# Mutating a minibinder against an Ilumatobacter TrkA C-terminal domain

The binder covers a largely hydrophobic surface on the TrkA C-terminal domain-containing protein from Ilumatobacter, made of an N-terminal strand and the neighbouring strands and loops. This 90-residue minibinder pairs its second strand with that target strand and lays its second and third helices alongside. All structures and binding outcomes here are computed, not measured.

Target sequence: MAAVTVFGTVGDRLLSLSLLDVIYQGAGETLRAVNLHDESGPLVLALRPPGDNFIINPTGDYRLEPGHVIVAVGTDQDLLRLENLAKGSS

Starting binder: SLRLEFEIDAESESVAEKAEKIAEVVKEAKEASGGKVESIRIRFNNISDEDLLGVMQAAVRFRMRQHGASEEDTDQVLELIREHFNRLQQ

This is the structural model for those sequences.
Amino acid sequence: MAAVTVFGTVGDRLLSLSLLDVIYQGAGETLRAVNLHDESGPLVLALRPPGDNFIINPTGDYRLEPGHVIVAVGTDQDLLRLENLAKGSS
Amino acid sequence: SLRLEFEIDAESESVAEKAEKIAEVVKEAKEASGGKVESIRIRFNNISDEDLLGVMQAAVRFRMRQHGASEEDTDQVLELIREHFNRLQQ
């Protein structure tokens, strides 16, 4: 699916929020371990284990496994990092 | 590899009309590109913070529906986005 970014200008400030949905292919790690439960990075809104229901607002102790769908919001930079993390290897 | 950017004048439109415009833009971009588009960036000129939040929530609702999420789960995610957006304003 295509990534969709919505942004606008308020006065001389630019606010941008990007939405990413990606399938995690990385090693089994907790959200905290891969820096996905930190106020300075992307916000993970929901996860879906393969063949299961969504888990909303997961805690940092949630363990990601290959095949999870991740839905997140953040800056373009935050979401680029998440996309690279989700690819796995190296 | 195909990335498209659209600029939308939103001065007179409600949030619902803006959200419908996003859906139209996404549909047209996919059709014109033969489904090859990877990124769609949508800039709203002269949009308030409240309206920007509303259109982002509409985009998230659309993506959650594509993943088969229930409306109850989707509503929970929309509230998380509101909370996150409020933090960005501080």

Each step mutates the parent sequence, meaning the best binder so far, and is judged against it.

## Step 1: R63M+H67A

In the binder's second helix, Arg63 forms a salt bridge with target Asp21, hydrogen-bonds to the Ala2 backbone and packs on Leu19. Binder His67 hydrogen-bonds to target Asp21 and Arg48 and touches Phe54 and Val69.

R63M+H67A is expected to lower affinity, so the parent stays. Met63 keeps only target Leu19, while Ala67 keeps Phe54 and its backbone bond to Arg48. Target Asp21 loses both partners, a plausible cost for a carboxylate at an interface.

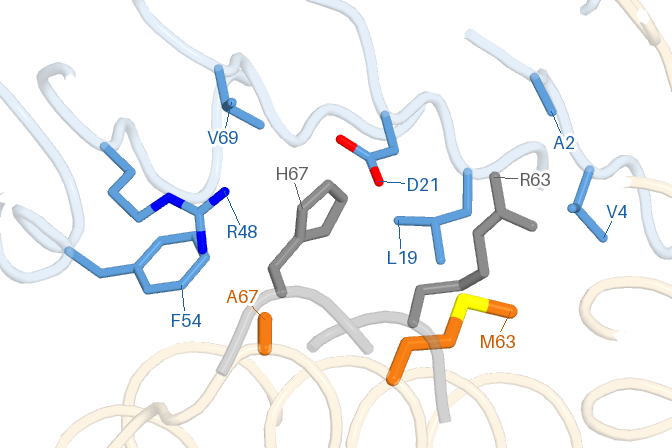
H67A and R63M near target Leu19, Asp21 and Phe54, with old side chains gray, new ones orange and target residues blue. Each close-up shows one of several predicted models, with close polar atoms joined by dashes; a bond that most other predictions lack is treated as absent in the text.

## Step 2: A59M+I81L

Binder Ala59, in the second helix, hardly reaches target Leu19, and Ile81, in the third, rests on target Leu45.

According to the prediction, this variant binds better, and it becomes the parent. Met59 reaches target Val4, Val6 and Leu19, Leu81 shifts to Val73, and binder Asp49 gains a salt bridge to target Arg13. Methionine probably fills hydrophobic space that alanine leaves empty, though either mutation could be responsible.

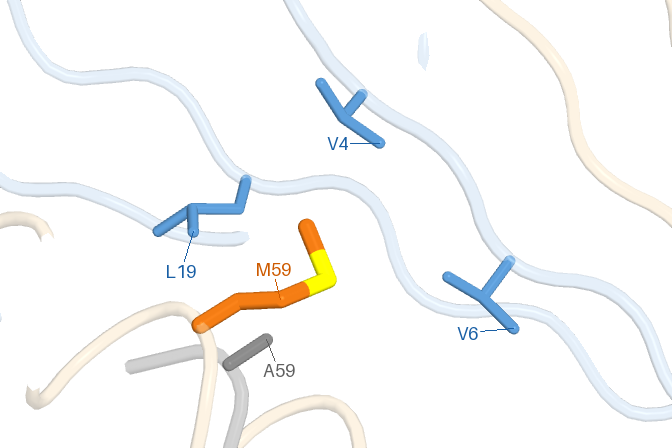
A59M beside target Val4, Val6 and Leu19.

## Step 3: N45K

Binder Asn45 sits in a loop with no steady target contact.

N45K appears neutral in the model and is not kept. The lysine only grazes target Thr9, so it probably has little to offer. Binder Asp49 loses its bridge to target Arg13 at no evident cost.

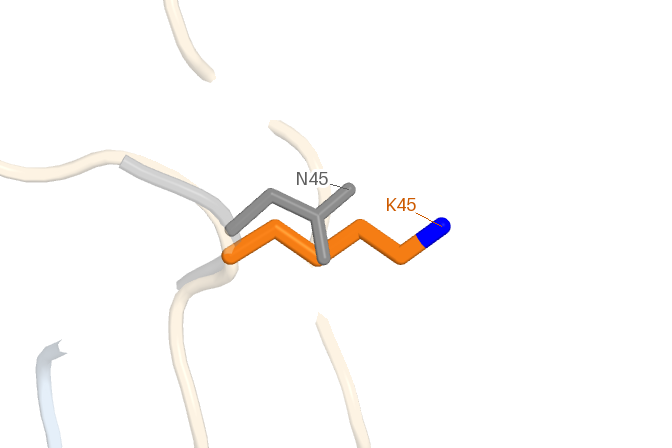
N45K, with no target residue close enough to draw.

## Step 4: E38D+R41Y

Binder loop residue Glu38 makes a backbone hydrogen bond with target Ala3 and lies near the like-charged Glu83. Arg41, on the binder's second strand, packs on target Phe7 and pairs with Asp76.

Predicted binding holds steady, and the parent is unchanged. Asp38 keeps both the backbone bond and the acidic neighbour. Tyr41 lies against target Thr5 and Phe7 and hydrogen-bonds to Asp76, which may compensate for the salt bridge.

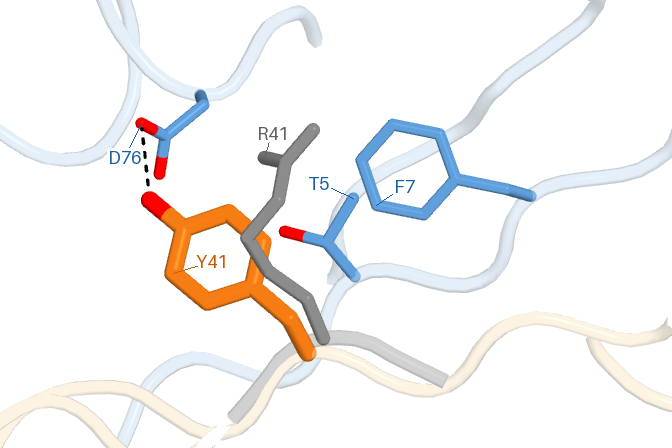
R41Y beside target Thr5, Phe7 and Asp76.

## Step 5: H67A

Binder His67 still bonds to target Asp21 and Arg48 and touches Phe54 and Val69.

H67A alone is expected to raise affinity and is carried forward. Ala67 retains only target Phe54, while binder Val26, Arg41 and Val60 gain packing on target Val4, Thr5 and Leu45, respectively. The local losses do not explain the improvement, but a smaller side chain may let the binder settle differently. Unlike in step 1, binder Arg63 remains to pair with target Asp21.

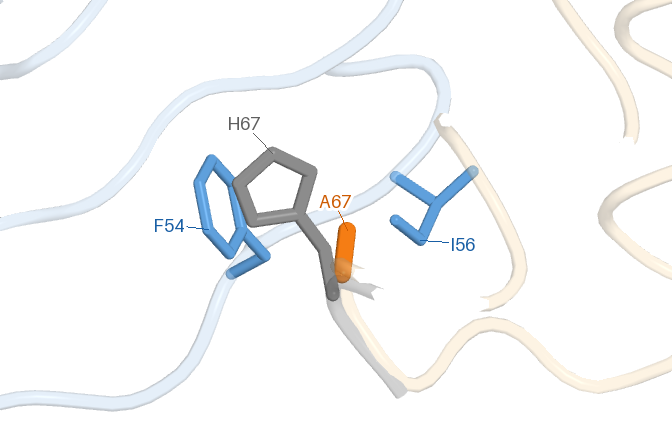
H67A near target Phe54 and Ile56, with the old binder laid onto the new pose.

## Step 6: E38F+R41D

Binder Glu38 holds the backbone of target Ala3, while Arg41 covers Thr5 and Phe7 and bridges to Asp76.

The model has this variant binding worse, and it is dropped. Phe38 adds contacts with target Met1 and Ala2, but Asp41 keeps only Phe7. Placing a carboxylate near target Asp76 probably turns attraction into repulsion, although the two mutations are not separated.

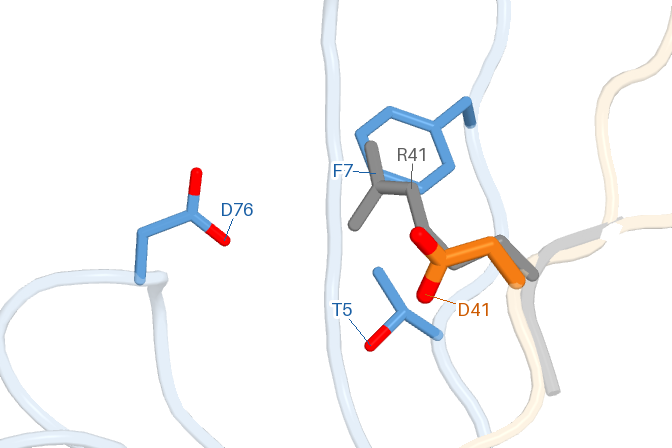
R41D near target Thr5, Phe7 and Asp76.

## Step 7: L52R+V55Y

In the binder's second helix, Leu52 and Val55 both touch target Val6, and Leu52 also meets Leu15.

The pair appears to compromise predicted binding and is set aside. Arg52 trades its packing for a hydrogen bond to the target Leu15 backbone, Tyr55 stays on Val6, and binder Arg41 loses its salt bridge. Charge and extra bulk may both fit this nonpolar patch poorly.

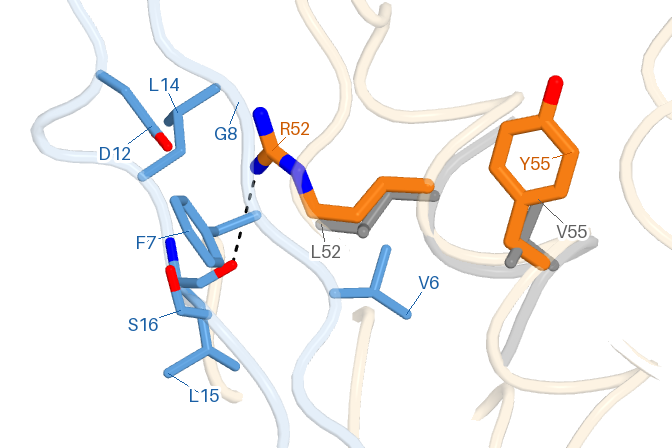
L52R and V55Y near target Val6, Phe7 and Leu15.

## Step 8: R63M

Binder Arg63 now lies against target Met1, Leu19 and Val71 while pairing with Asp21.

Predicted binding deteriorates sharply, so arginine stays. Met63 touches target Met1, Leu19 and Asp21 but cannot balance the aspartate's charge. This single mutation points to the salt bridge as important, and suggests that R63M accounts for the loss in step 1.

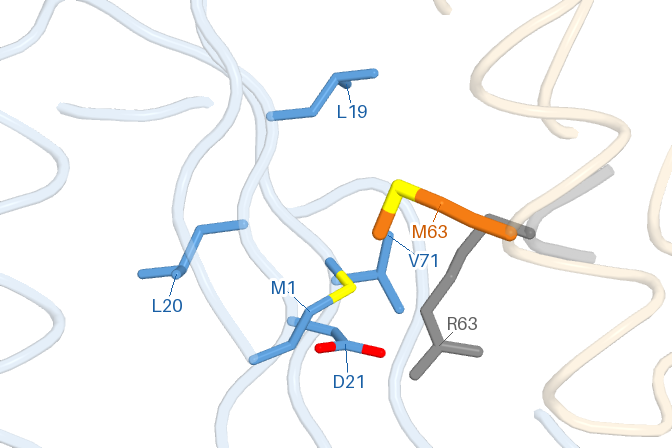
R63M near target Met1, Leu19, Asp21 and Val71, with the old binder laid onto the new pose.

## Step 9: R63V+L81V

Binder Arg63 has the same partners, and Leu81 packs on target Leu43 and Val73.

R63V+L81V is expected to lower affinity greatly and is discarded. Val63 reaches only target Met1, and Val81 moves to Leu45. Losing the bridge to target Asp21 could be explanation enough, leaving the effect of L81V uncertain.

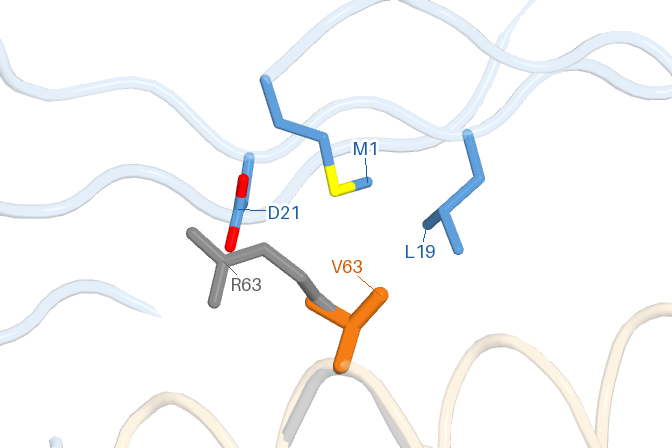
R63V near target Met1, Leu19 and Asp21, with the old binder laid onto the new pose.

## Step 10: S48D

Binder Ser48, in a loop, just brushes target Val10.

According to the prediction, S48D binds much like the parent, which is retained. Aspartate makes the same marginal contact, so its charge probably stays in solvent.

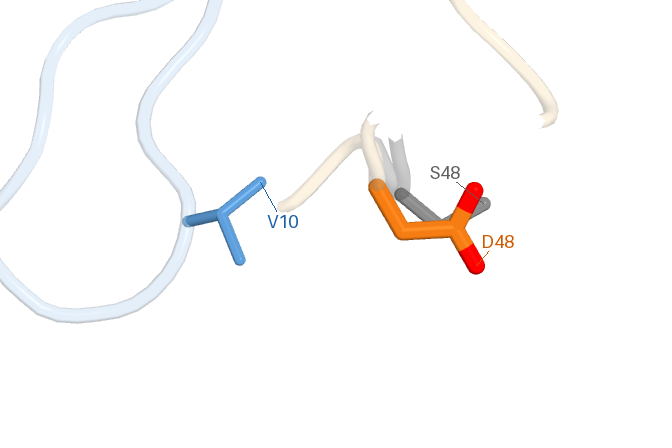
S48D near target Val10.

## Step 11: R41M+M56E

Binder Arg41 contacts target Thr5, Phe7 and Asp76. Met56, in the second helix, lies on target Val6, Leu17 and Ser18.

The pair appears to compromise binding severely in the model and is not kept. Met41 retains only target Phe7, and Glu56 only Leu17. One mutation removes a salt bridge and the other puts charge on a hydrophobic surface, so both may contribute.

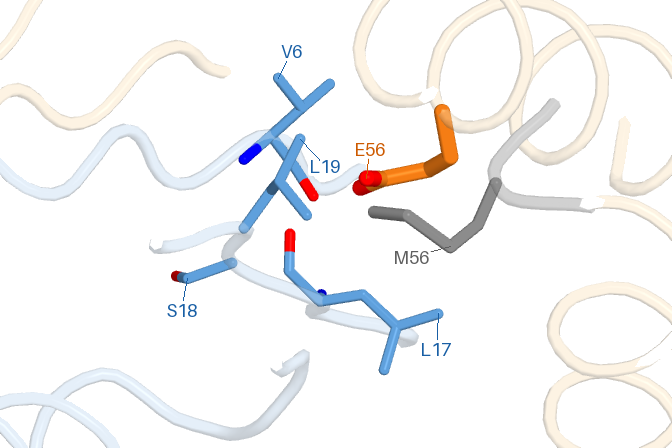
M56E near target Val6, Leu17, Ser18 and Leu19.

## Step 12: R43G+H84F

Binder Arg43, on the second strand, packs on target Phe7. His84, in the third helix, touches target Leu43 and hydrogen-bonds to the Gly41 backbone.

Predicted binding improves, and both mutations enter the parent. Gly43 all but leaves target Phe7, whereas Phe84 nestles against target Pro42, Leu43, Val73 and Gly74. Binder Arg3 also gains a salt bridge to target Glu83. Burying the nonpolar ring is the likelier source of the gain, but neither mutation is tested alone.

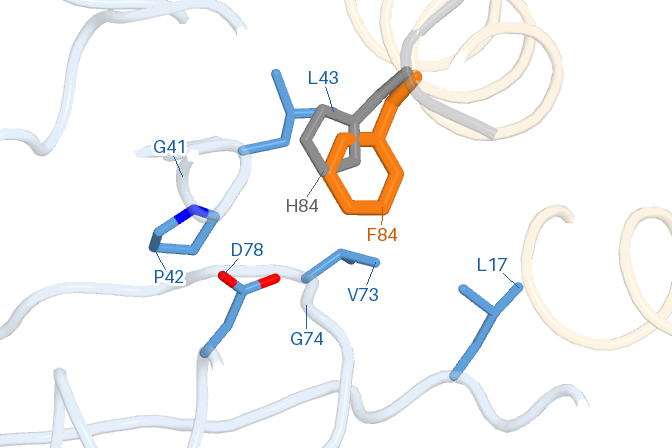
H84F among target Gly41, Pro42, Leu43, Val73 and Gly74.

## Step 13: I40G+L81S

Binder Ile40 pairs its strand backbone with target Ala3 and Thr5, and Leu81 rests on target Leu43 and Val73.

I40G+L81S is expected to weaken binding, so the parent stands. Gly40 keeps the backbone bonds, Ser81 scarcely touches target Leu43, and the salt bridges to target Asp76 and Glu83 disappear. Glycine may loosen the strand, while serine probably leaves a hydrophobic gap.

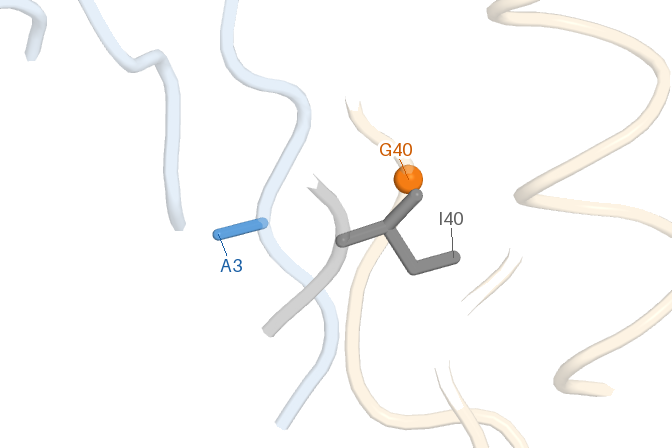
I40G beside target Ala3.

## Step 14: I42L+A69V

Binder Ile42 pairs its strand backbone with target Thr5 and Phe7, and loop residue Ala69 touches target Ile56.

This variant is predicted to bind worse and is dropped. Both residues keep their partners, and Leu42 adds target Val6, though the binder loses contacts elsewhere with target Val4, Phe7 and Glu83. The local contacts offer no clear explanation.

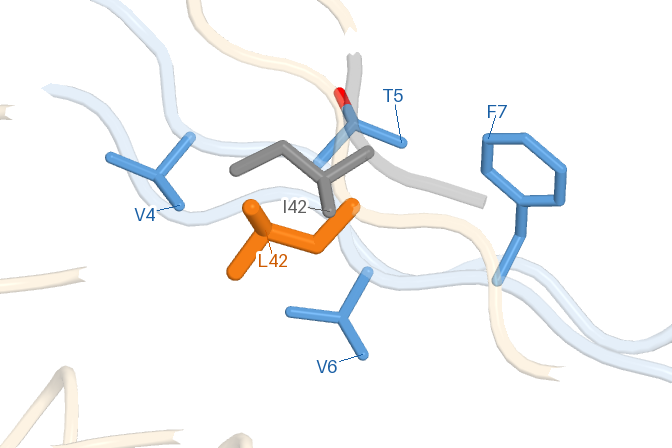
I42L beside target Val4, Thr5, Val6 and Phe7.

## Step 15: R41H+R63S

Binder Arg41 and Arg63 bridge to target Asp76 and Asp21, respectively, and each packs on nearby residues.

In the model, the pair appears to damage binding heavily, and it is rejected. His41 touches only target Thr5, and Ser63 hardly reaches Leu19. Both bridges are gone, and the earlier changes at binder position 63 suggest that R63S explains much of the loss.

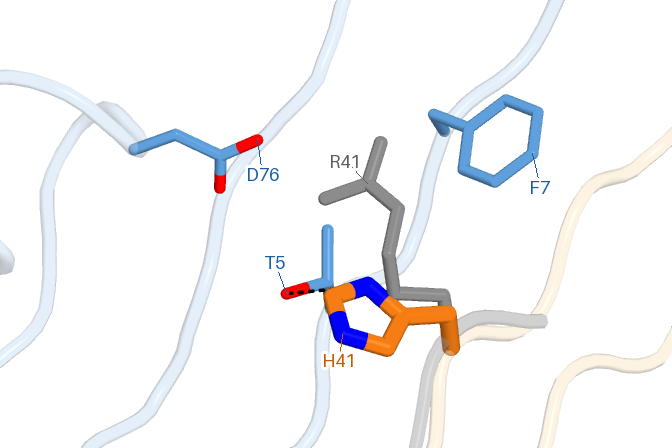
R41H near target Thr5, Phe7 and Asp76.

## Step 16: M56S+M64W

In the binder's second helix, Met56 spans target Leu17, Ser18, Leu19 and Val73, while Met64 lies on Leu45 and Ile56.

Predicted binding falls steeply, and the parent stays. Ser56 only skims target Leu17. Trp64 adds target Ala46 and Val71, but binder Arg63 loses Val71. A cavity at binder position 56, crowding by the tryptophan, or both could be responsible.

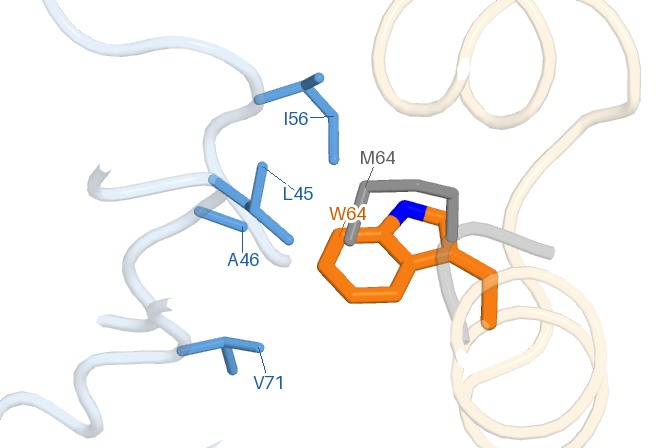
M64W among target Leu45, Ala46, Ile56 and Val71.

## The final design and what this target wants

The best design comes from step 12 and carries R43G+A59M+H67A+I81L+H84F. It is predicted to bind far better than the starting binder, with a confidently modelled interface.

Final binder: SLRLEFEIDAESESVAEKAEKIAEVVKEAKEASGGKVESIRIGFNNISDEDLLGVMQAMVRFRMRQAGASEEDTDQVLELLREFFNRLQQ

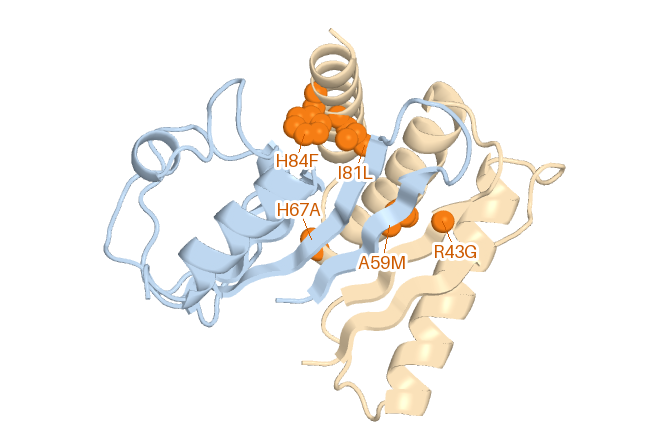
The final complex, with the target pale blue, the binder pale orange and side chains that differ from the start as orange spheres.

The predictions favor a binder whose residues 38 to 44 pair with the backbone of target Ala3, Thr5 and Phe7, beside a well-filled hydrophobic core. Binder Leu52, Met56 and Met59 cover the patch around target Val6, Leu15, Leu17 and Leu19, while Leu81 and Phe84 cover target Leu43 and Val73. Nonpolar side chains of about this size seem to suit these positions, although the evidence comes from paired mutations.

The clearest predicted preferences are arginine at binder position 63, facing target Asp21, and alanine over histidine at 67. Binder position 41 seems to want a long side chain that can bond to target Asp76, either arginine or perhaps tyrosine. Binder loop positions 45 and 48 tolerate the charges tried. The predictions argue against leaving either target aspartate without a partner, and against charged or small polar residues in the hydrophobic core.